Biochemist: How does an antibody grip a patch of small polar side chains and mixed charges, with little hydrophobic surface to bury? That is the problem on this flagellar FlbD family protein from Thermoleophilia.

The target is: MITLHKLSGAAFVLNADLIETVESTPDTLITLVDRRRFMVAESVEDVVDAFTRYRRNVMNTPFMSGTMTAAEMAAS

The starting Fv, numbered sequentially along each chain, is: VH: EVQLVESGGNLVQPGGSLRLSCEVSGFTYDGATTSWVRQAPGQGLEWLSIIGDEGKTGYAESVKDRFTISRPDSKNTLYLQMNSLRAEDTGTYFCARRELPGGIVRIVWGQGTTVTVSS VL: DIQMTQSPSSLSASVGDRVTITCQASQDIDDDVNWYQQKPGKAPKLLIYGADNLNTGVSSKFSGSGSGTHFTLTISSLQPEDIATYYCQQAYNSRWSFGGGTKVEIK

Co-folded model of the target and the binder:
């Protein structure tokens, strides 16, 4: 999950795994795999950076005491 | 704080051309957009064009074929090239910069520059 | 494109009156509306963004509300310095569109 902002400044949380394309128009247009579209305040570079940080955290989340819930995995 | 100053407004004949400038100074946030908006005498606001920091542009349908927004590299100056001018293009032209640092909306306007198109 | 219909086009009120201006969007735009004040010979000044967020340095006598297609700007106590034209503007996408404006005067 990544936090983004609408052009009005309002924050929302997006499942970054659903992102298909990110384009400048000149504001950033995010197209999801299900064709939903979001105009966001973050630049294309900012969205790519947020996505990269999200994927890095998911791949690098350490285990705790040999057990980890799905919720704990998603929180990283 | 960011400041915008428009210039280049003038009296021109119908069919003529004019280039407006918008100089951006002061502290700026990345990922901003800048728009041109005009106001005919005694009328409301009309959005014309937008440019992003990465150079992508957009235009209102009413000016798409006649106006070009641009920003040369290494400068904080935007231009609006206006061709094939008509009497209805008369008005005050503003530039407006929108920045959205952390979801806080900051929109700063210049003072405007006046364009008069008449015979 | 998204059309913004603003009403009334003008109004006259007494000092101290509560003033309400409305704006209707041609489609659902969530809370993505800005409000501006413009005095004669000046650039527009941002009052409210995102329907109900007061811009920095703007008096708390201004407030906004609404979502979807119906939006309201309220001036809690009209004063002579509030004589201006007020505009709504959709912030749903990059192609700004403005309401027709509301000219506010003192009786």
């Amino acid at each position: 999950m990544i936090t983004l902002h609408k052009l009005s400044g309002a924050a929302f949380v997006l499942n970054a795994d659903l992102i298909e394309t990110v384009e400048s128009t000149p504001d950033t247009l995010i197209t999801l795999v299900d064709r939903r579209r979001f105009m966001v305040a973050e630049s294309v570079e900012d969205v790519v950076d947020a996505f990269t940080r999200y994927r890095r955290n998911v791949m690098n989340t350490p285990f705790m005491s040999g057990t980890m819930t799905a919720a704990e995995m998603a929180a990283s | 704080e960011v400041q915008l100053v428009e210039s280049g407004g003038n009296l021109v004949q119908p069919g003529g051309s004019l280039r407006l400038s918008c100089e951006v100074s002061g502290f700026t946030y990345d990922g901003a957009t800048t728009s041109w908006v005009r106001q005919a005498p005694g009328q409301g606001l009309e959005w014309l064009s937008i440019i992003g920091d990465e150079g992508k542009t957009g235009y209102a349908e009413s000016v798409k074929d006649r106006f070009t927004i641009s920003r040369p590299d290494s400068k904080n100056t935007l231009y609006l090239q206006m061709n094939s001018l008509r009497a209805e293009d008369t008005g005050t032209y503003f530039c407006a910069r929108r920045e959205l640092p952390g979801g806080i909306v900051r929109i700063v306007w210049g003072q405007g520059t006046t364009v008069t198109v008449s015979s | 494109d998204i059309q913004m219909t603003q009403s009334p086009s003008s109004l006259s009120a007494s000092v101290g009156d509560r003033v309400t201006i409305t704006c209707q969007a041609s489609q659902d735009i969530d809370d993505d509306v800005n409000w501006y004040q413009q005095k004669p010979g000046k650039a527009p000044k941002l009052l409210i963004y995102g329907a109900d967020n007061l811009n920095t340095g703007v008096s708390s006598k201004f407030s906004g509300s609404g979502s979807g297609t119906h939006f309201t700007l309220t001036i809690s106590s009209l004063q002579p310095e509030d004589i201006a034209t007020y505009y709504c503007q959709q912030a749903y996408n990059s192609r700004w569109s403005f309401g027709g404006g509301t000219k506010v005067e003192i009786k």

Structural biologist: All structures and outcomes here are computed predictions, untested by experiment. The starting design pairs charges: VL Asp30, Asp31 and Asp32 meet target Lys6, and VH Arg98 meets target Asp27. Each mutant is compared with the baseline, the best design so far.

Biochemist: What's VH Leu100Val/VL Gly50Leu likely to do to binding?

Structural biologist: Likely diminish it greatly. VH Leu100 in CDR-H3 rests against target Leu7 and Ala41, while VL Gly50 grazes target Ser8. Valine may fall short, or leucine crowd the glycine's space, but the mutant has no reliable pose.

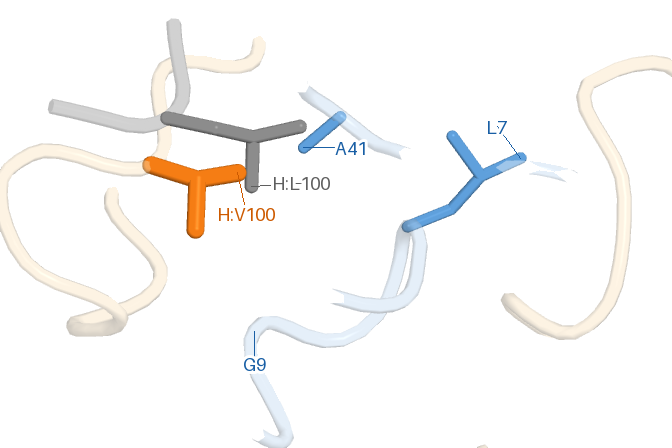
VH Leu100Val near target Leu7, Gly9 and Ala41, with old side chains gray, new ones orange and target residues blue. These views use one predicted model apiece and draw its polar contacts as dashes; the text follows the consensus of the predictions, so the two can differ.

Biochemist: Does VH Ile51Val/VL Asp32Met outperform the baseline?

Structural biologist: No, predicted binding is on par. VH position 51 skims target Pro26 either way. VL Met32 still lies against target Lys6 but gives up the salt bridge and the hydrogen bond to target Ser8. VL Asp31 switches from Lys6 to Ser8, perhaps compensating.

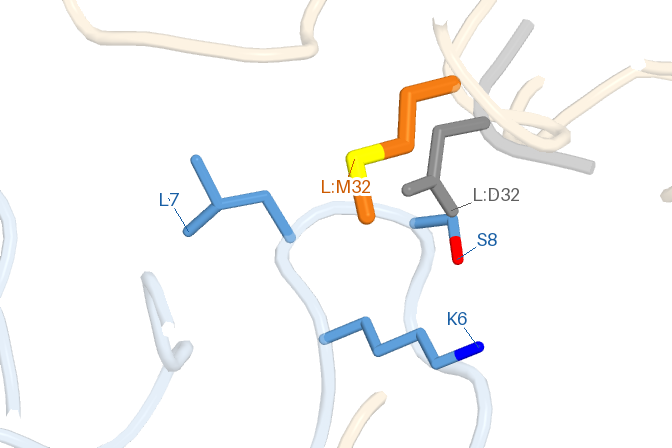
VL Asp32Met beside target Lys6, Leu7 and Ser8.

Biochemist: Is binding impaired by VH Asp53Tyr/Gly102Asp?

Structural biologist: Not at all; it's predicted to be greatly enhanced, and this becomes the baseline. In CDR-H2, VH Asp53 has no lasting contact, whereas tyrosine reaches target Ser24 and Ser43 and hydrogen-bonds to Thr28 and the Val44 backbone. VH Tyr29 also engages target Ser43 and Asp46, though VH Leu100 leaves target Leu7. VH Asp102 holds nothing, so I suspect the tyrosine, but neither substitution appears alone.

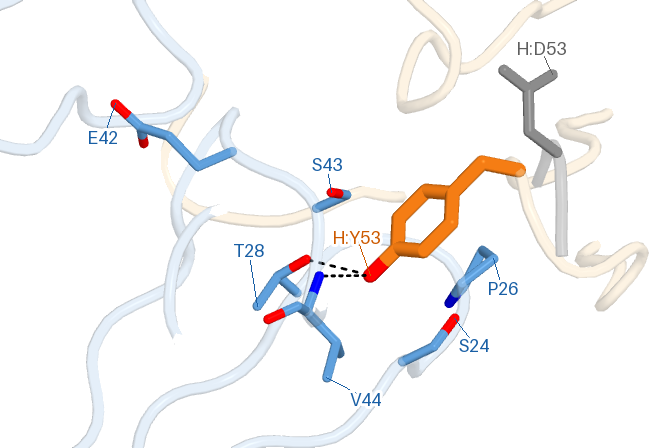
VH Asp53Tyr among target Ser24, Thr28, Ser43 and Val44.

Biochemist: Is VH Leu100Asp/Gly103Asn likely to strengthen binding?

Structural biologist: No, it probably weakens it severely, leaving no dependable pose. VH Leu100 now lies against target His5, Ala41 and Glu42, and the VH Gly103 backbone hydrogen-bonds to His5. An aspartate near Glu42 could be repelled.

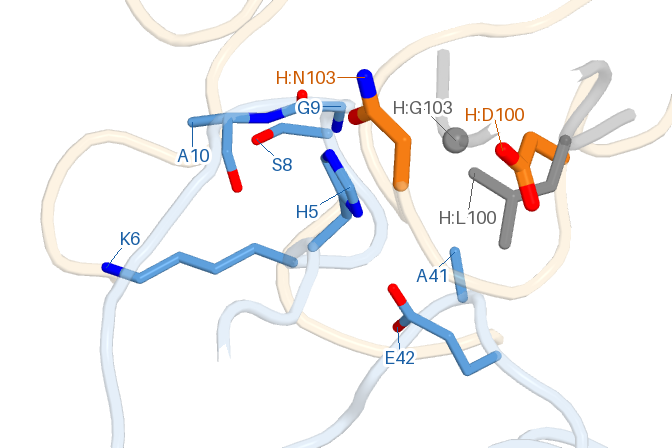
VH Leu100Asp/Gly103Asn laid onto the baseline pose, near target His5, Ala41 and Glu42.

Biochemist: Characterise the outcome of VH Ile107Phe/VL Tyr92Glu.

Structural biologist: Essentially unchanged predicted binding, so the baseline stays. VH Phe107 reaches target Ser8, which isoleucine does not, and VL Asn34 gains a hydrogen bond to that serine's backbone. VL position 92 only brushes target Leu7 and Met39, before and after.

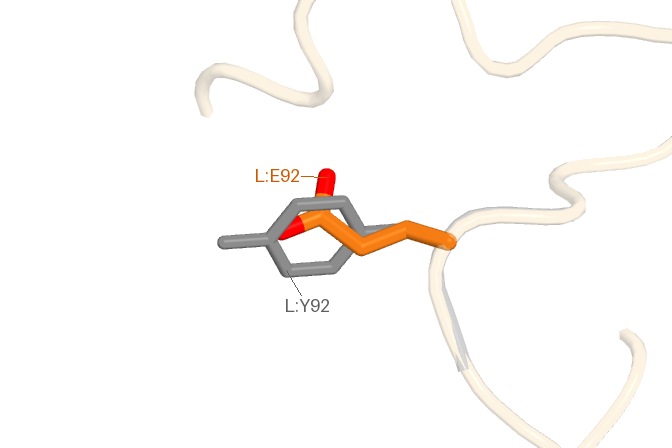
VL Tyr92Glu, with no target residue close enough to draw.

Biochemist: What's VH Arg98Tyr/VL Tyr49Ser likely to do?

Structural biologist: Likely cut binding sharply; the pose becomes uncertain. VH Arg98 touches target Leu7 and forms a salt bridge with Asp27, which tyrosine cannot. Serine also removes the VL framework ring covering target Ser8, Gly9 and Ala10. Either loss could matter.

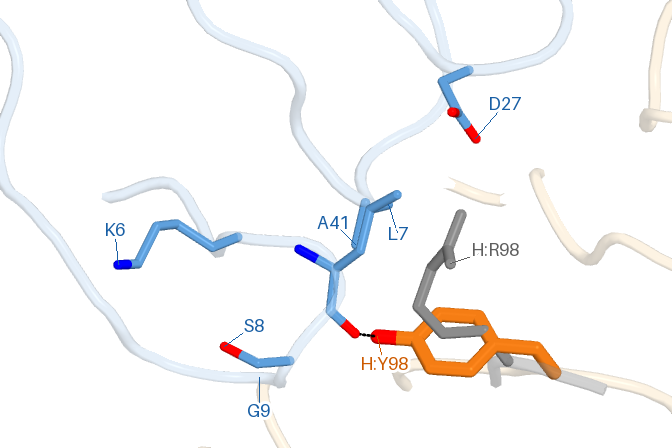
VH Arg98Tyr near target Leu7 and Asp27.

Biochemist: Does VH Gly31Leu/Gly103Thr beat the baseline?

Structural biologist: No, it's predicted to underperform badly. VH Thr103 keeps the backbone bond to target His5, and VH Leu31 hardly meets target Ser43. However, VH Tyr29 loses target Ser43 and Asp46, suggesting that CDR-H1 is disturbed.

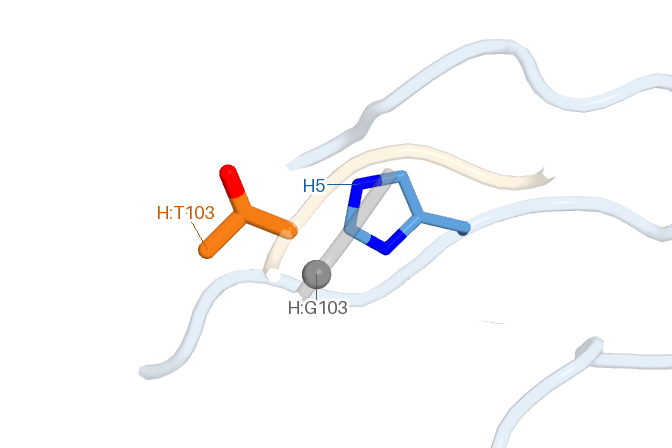
VH Gly103Thr beside target His5.

Biochemist: Is binding impaired by VH Ile50Phe/VL Tyr49Gln?

Structural biologist: Yes, heavily in the prediction, with no convincing pose. VH Ile50 sits on target Pro26, where phenylalanine may be too bulky. Glutamine lacks the flat face that VL Tyr49 lays over target Ser8, Gly9 and Ala10.

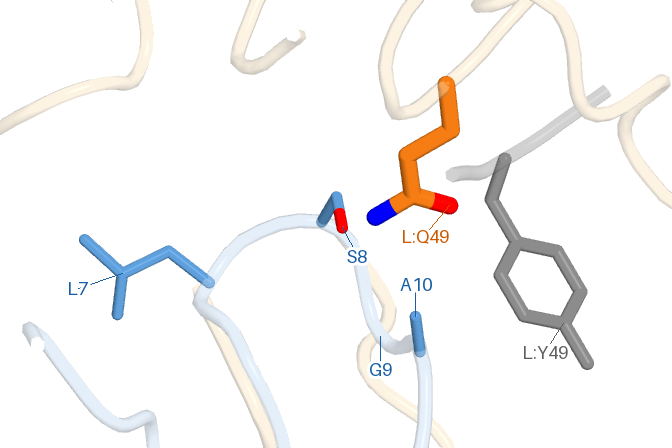
VL Tyr49Gln near target Ser8, Gly9 and Ala10.

Biochemist: Is VH Gly52Asp/Glu54Met likely to strengthen binding?

Structural biologist: No, it probably weakens it a lot. Both positions go from glancing to firm contact: VH Asp52 hydrogen-bonds to target Ser24 and touches Pro26, and VH Met54 leans on Ser24. But VH Thr33 loses its bond to target Asp27, and VH Tyr53 trades target Thr28 for Glu45. The new contacts seem to displace better ones.

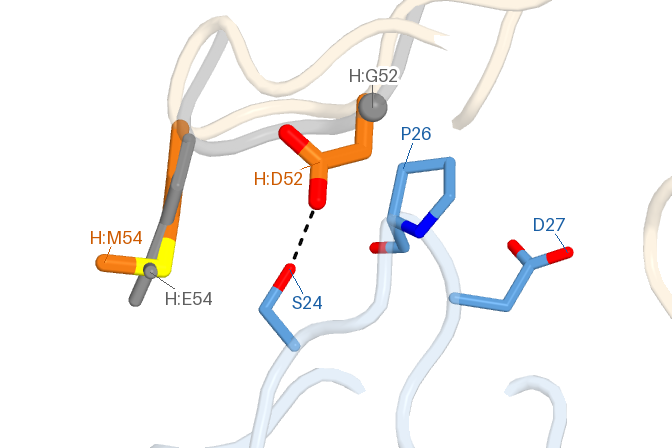
VH Gly52Asp/Glu54Met near target Ser24, Pro26 and Asp27.

Biochemist: Characterise the outcome of VH Gly31Asn/VL Gly50Arg.

Structural biologist: Strongly impaired predicted binding, without a trustworthy pose. VH Gly31 skirts target Ala41 and Ser43, and VL Gly50 skirts target Ser8 and Ala10. Either spot may lack room for a side chain.

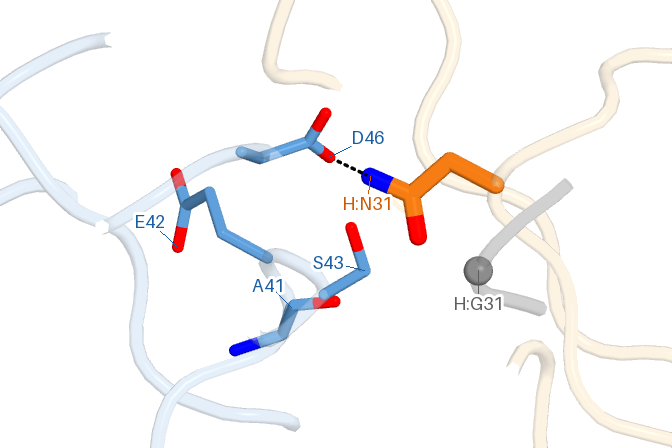
VH Gly31Asn near target Ala41 and Ser43.

Biochemist: What's VH Thr33Ser/VL Tyr92Asp likely to do?

Structural biologist: Likely nothing much. Serine keeps the hydroxyl that VH Thr33 offers target Asp27, and VL position 92 remains marginal to target Leu7 and Met39.

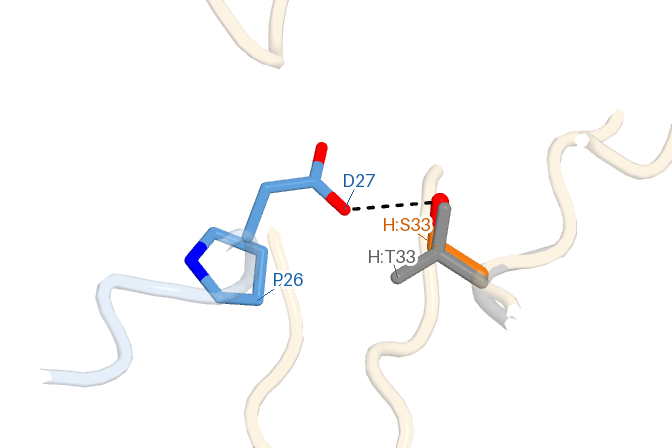
VH Thr33Ser beside target Pro26 and Asp27.

Biochemist: Does VH Thr33Tyr/Gly103Gln outperform the baseline?

Structural biologist: No, it's predicted to fall far short, and no pose is credible. Tyrosine's hydroxyl may overshoot target Asp27, which threonine and serine both reach. Glutamine also alters the CDR-H3 glycine bonded to target His5, so the cause is unresolved.

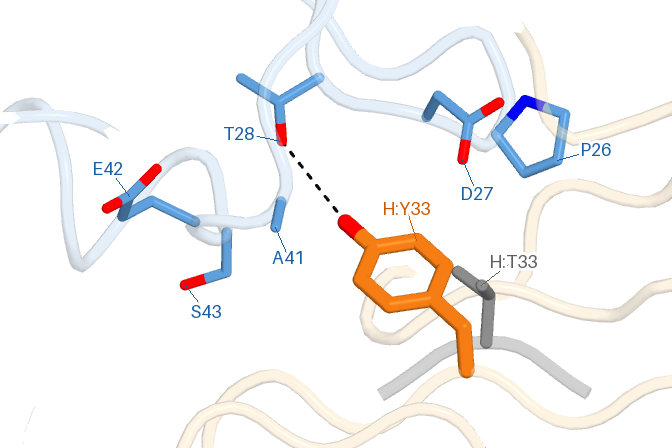
VH Thr33Tyr near target Pro26, Asp27 and Thr28.

Biochemist: Is binding impaired by VH Tyr53His/Lys56Asn?

Structural biologist: Yes, the predicted loss is large. VH Asn56 keeps lysine's contacts with target Pro26 and the Ser24 backbone, and adds a bond to the serine's side chain. But the shorter VH His53 holds none of tyrosine's partners, and VH Tyr29 and Thr33 lose bonds too.

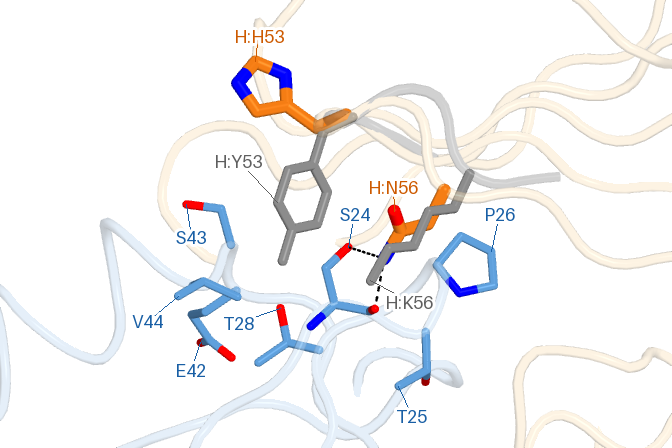
VH Tyr53His/Lys56Asn near target Ser24, Pro26, Thr28 and Val44.

Biochemist: Is VH Tyr29Ser/Lys56Ile likely to strengthen binding?

Structural biologist: No, it probably weakens it greatly. VH Ser29 reaches neither target Ser43 nor Asp46. VH Ile56 touches target Ser24 and Pro26 but drops the backbone bond. VH Tyr53 also loses its hydrogen bonds, so the tyrosines may support each other.

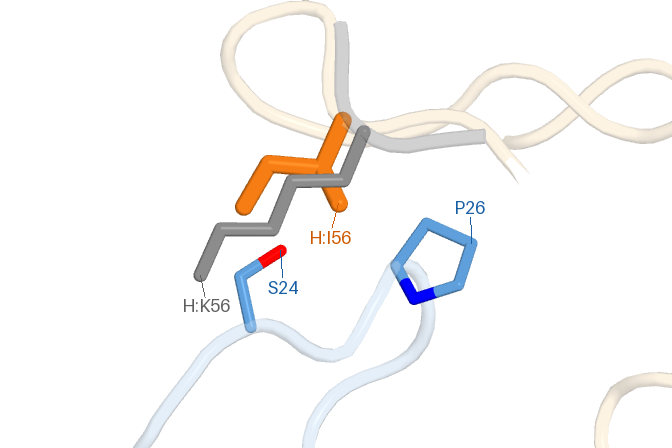
VH Lys56Ile beside target Ser24 and Pro26.

Biochemist: Characterise the outcome of VH Gly103Leu/VL Asn34Ser.

Structural biologist: Impaired predicted binding. VH Leu103 retains the backbone bond to target His5, but VH Leu100 slips off that histidine. The shorter VL Ser34 scarcely reaches target Ser8, against which asparagine fits.

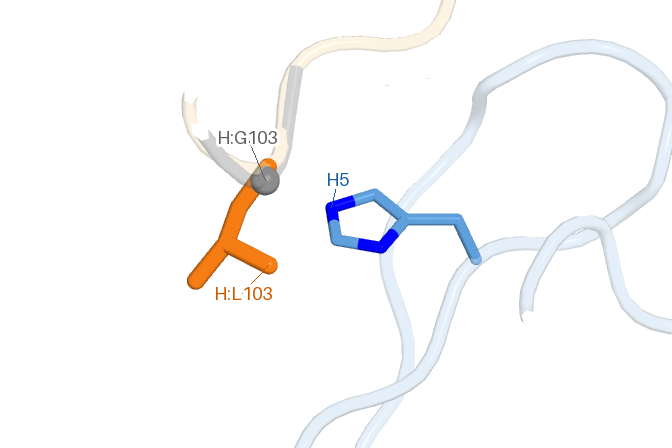
VH Gly103Leu beside target His5.

Biochemist: What's VH Arg106Glu/Ile107Phe likely to do?

Structural biologist: Likely enhance binding, and this becomes the baseline. VH Phe107 again meets target Ser8, VL Asn34 bonds to that serine's backbone, and VH Tyr29 adds target Glu42. VH position 106 has no lasting contact either way. Since Phe107 is neutral alongside VL Tyr92Glu, the contacts don't fully explain this gain.

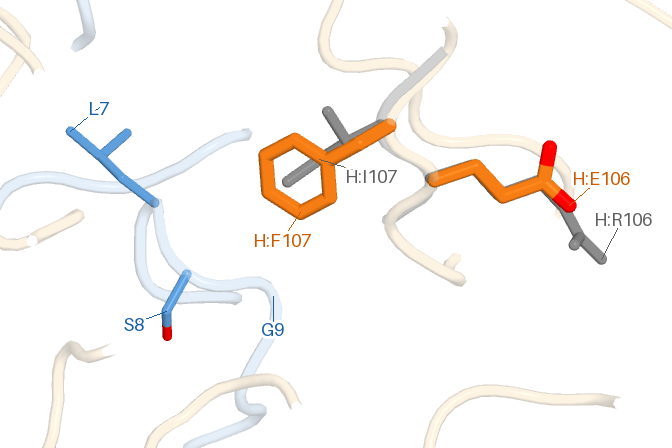
VH Arg106Glu/Ile107Phe near target Leu7, Ser8 and Gly9.

Biochemist: Does VH Tyr29Asn/VL Ser94Gly beat the baseline?

Structural biologist: No, it's predicted to be much weaker. VH Asn29 merely grazes target Asp46, giving up Glu42 and Ser43. Glycine removes the VL Ser94 side chain that touches target Pro26 and bonds to Asp27. VH Thr33 and Tyr53 lose hydrogen bonds as well.

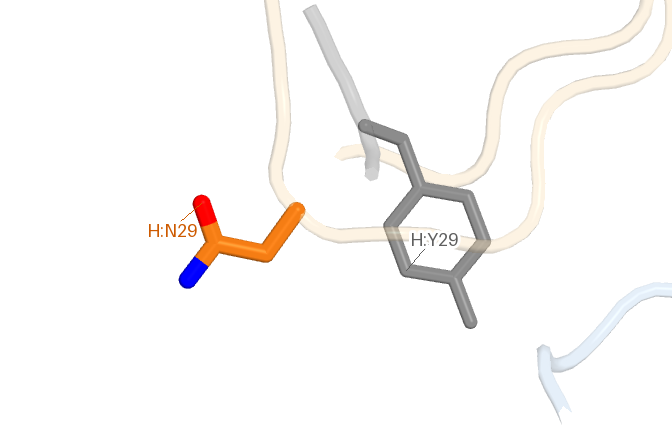
VH Tyr29Asn, with the old binder laid onto the new pose and no target residue close enough to draw.

Biochemist: Is binding impaired by VH Val105Asn/VL Asn34Tyr?

Structural biologist: Yes, severely in the prediction, and the pose is uncertain. Polar asparagine may suit the spot between target His5 and Gly9 less than VH Val105 does. Tyrosine may be too large where VL Asn34 bonds to the target Ser8 backbone.

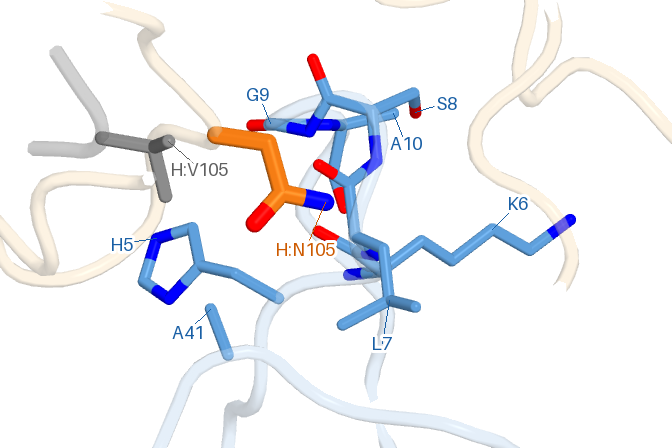
VH Val105Asn laid onto the baseline pose, near target His5, Ser8 and Gly9.

Biochemist: Which design is best overall?

Structural biologist: The one carrying VH Asp53Tyr/Gly102Asp/Arg106Glu/Ile107Phe, predicted to bind far better than the start, with a confidently modelled interface.

Its sequence is: VH: EVQLVESGGNLVQPGGSLRLSCEVSGFTYDGATTSWVRQAPGQGLEWLSIIGYEGKTGYAESVKDRFTISRPDSKNTLYLQMNSLRAEDTGTYFCARRELPDGIVEFVWGQGTTVTVSS VL: DIQMTQSPSSLSASVGDRVTITCQASQDIDDDVNWYQQKPGKAPKLLIYGADNLNTGVSSKFSGSGSGTHFTLTISSLQPEDIATYYCQQAYNSRWSFGGGTKVEIK

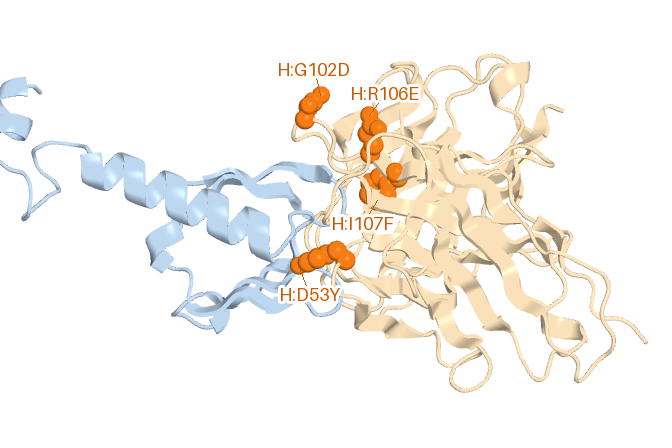
The final complex, target pale blue and binder pale orange, with side chains changed from the start as orange spheres.

Biochemist: So what does this target want from a binder?

Structural biologist: The predictions favor tyrosines at VH 29 and 53, whose rings pack while they hydrogen-bond around target Thr28, Ser43, Val44 and Asp46. Target Asp27 suits VH Arg98 plus small hydroxyls at VH 33 and VL 94, with VH Ile50 and Lys56 on neighbouring Pro26. Target residues His5 to Ala10 suit nonpolar VH Leu100, Val105 and Phe107, aromatic VL Tyr49 and the VL Asn34 amide. VL aspartates pair with target Lys6, though VL 32 appears tolerant, as does VL 92.

Because substitutions come in pairs, individual blame is an inference. Still, the predictions argue against shrinking those tyrosines, putting bulk at VH 33 or VL 34, or replacing the glycines at VH 31, 52 and 103 and VL 50.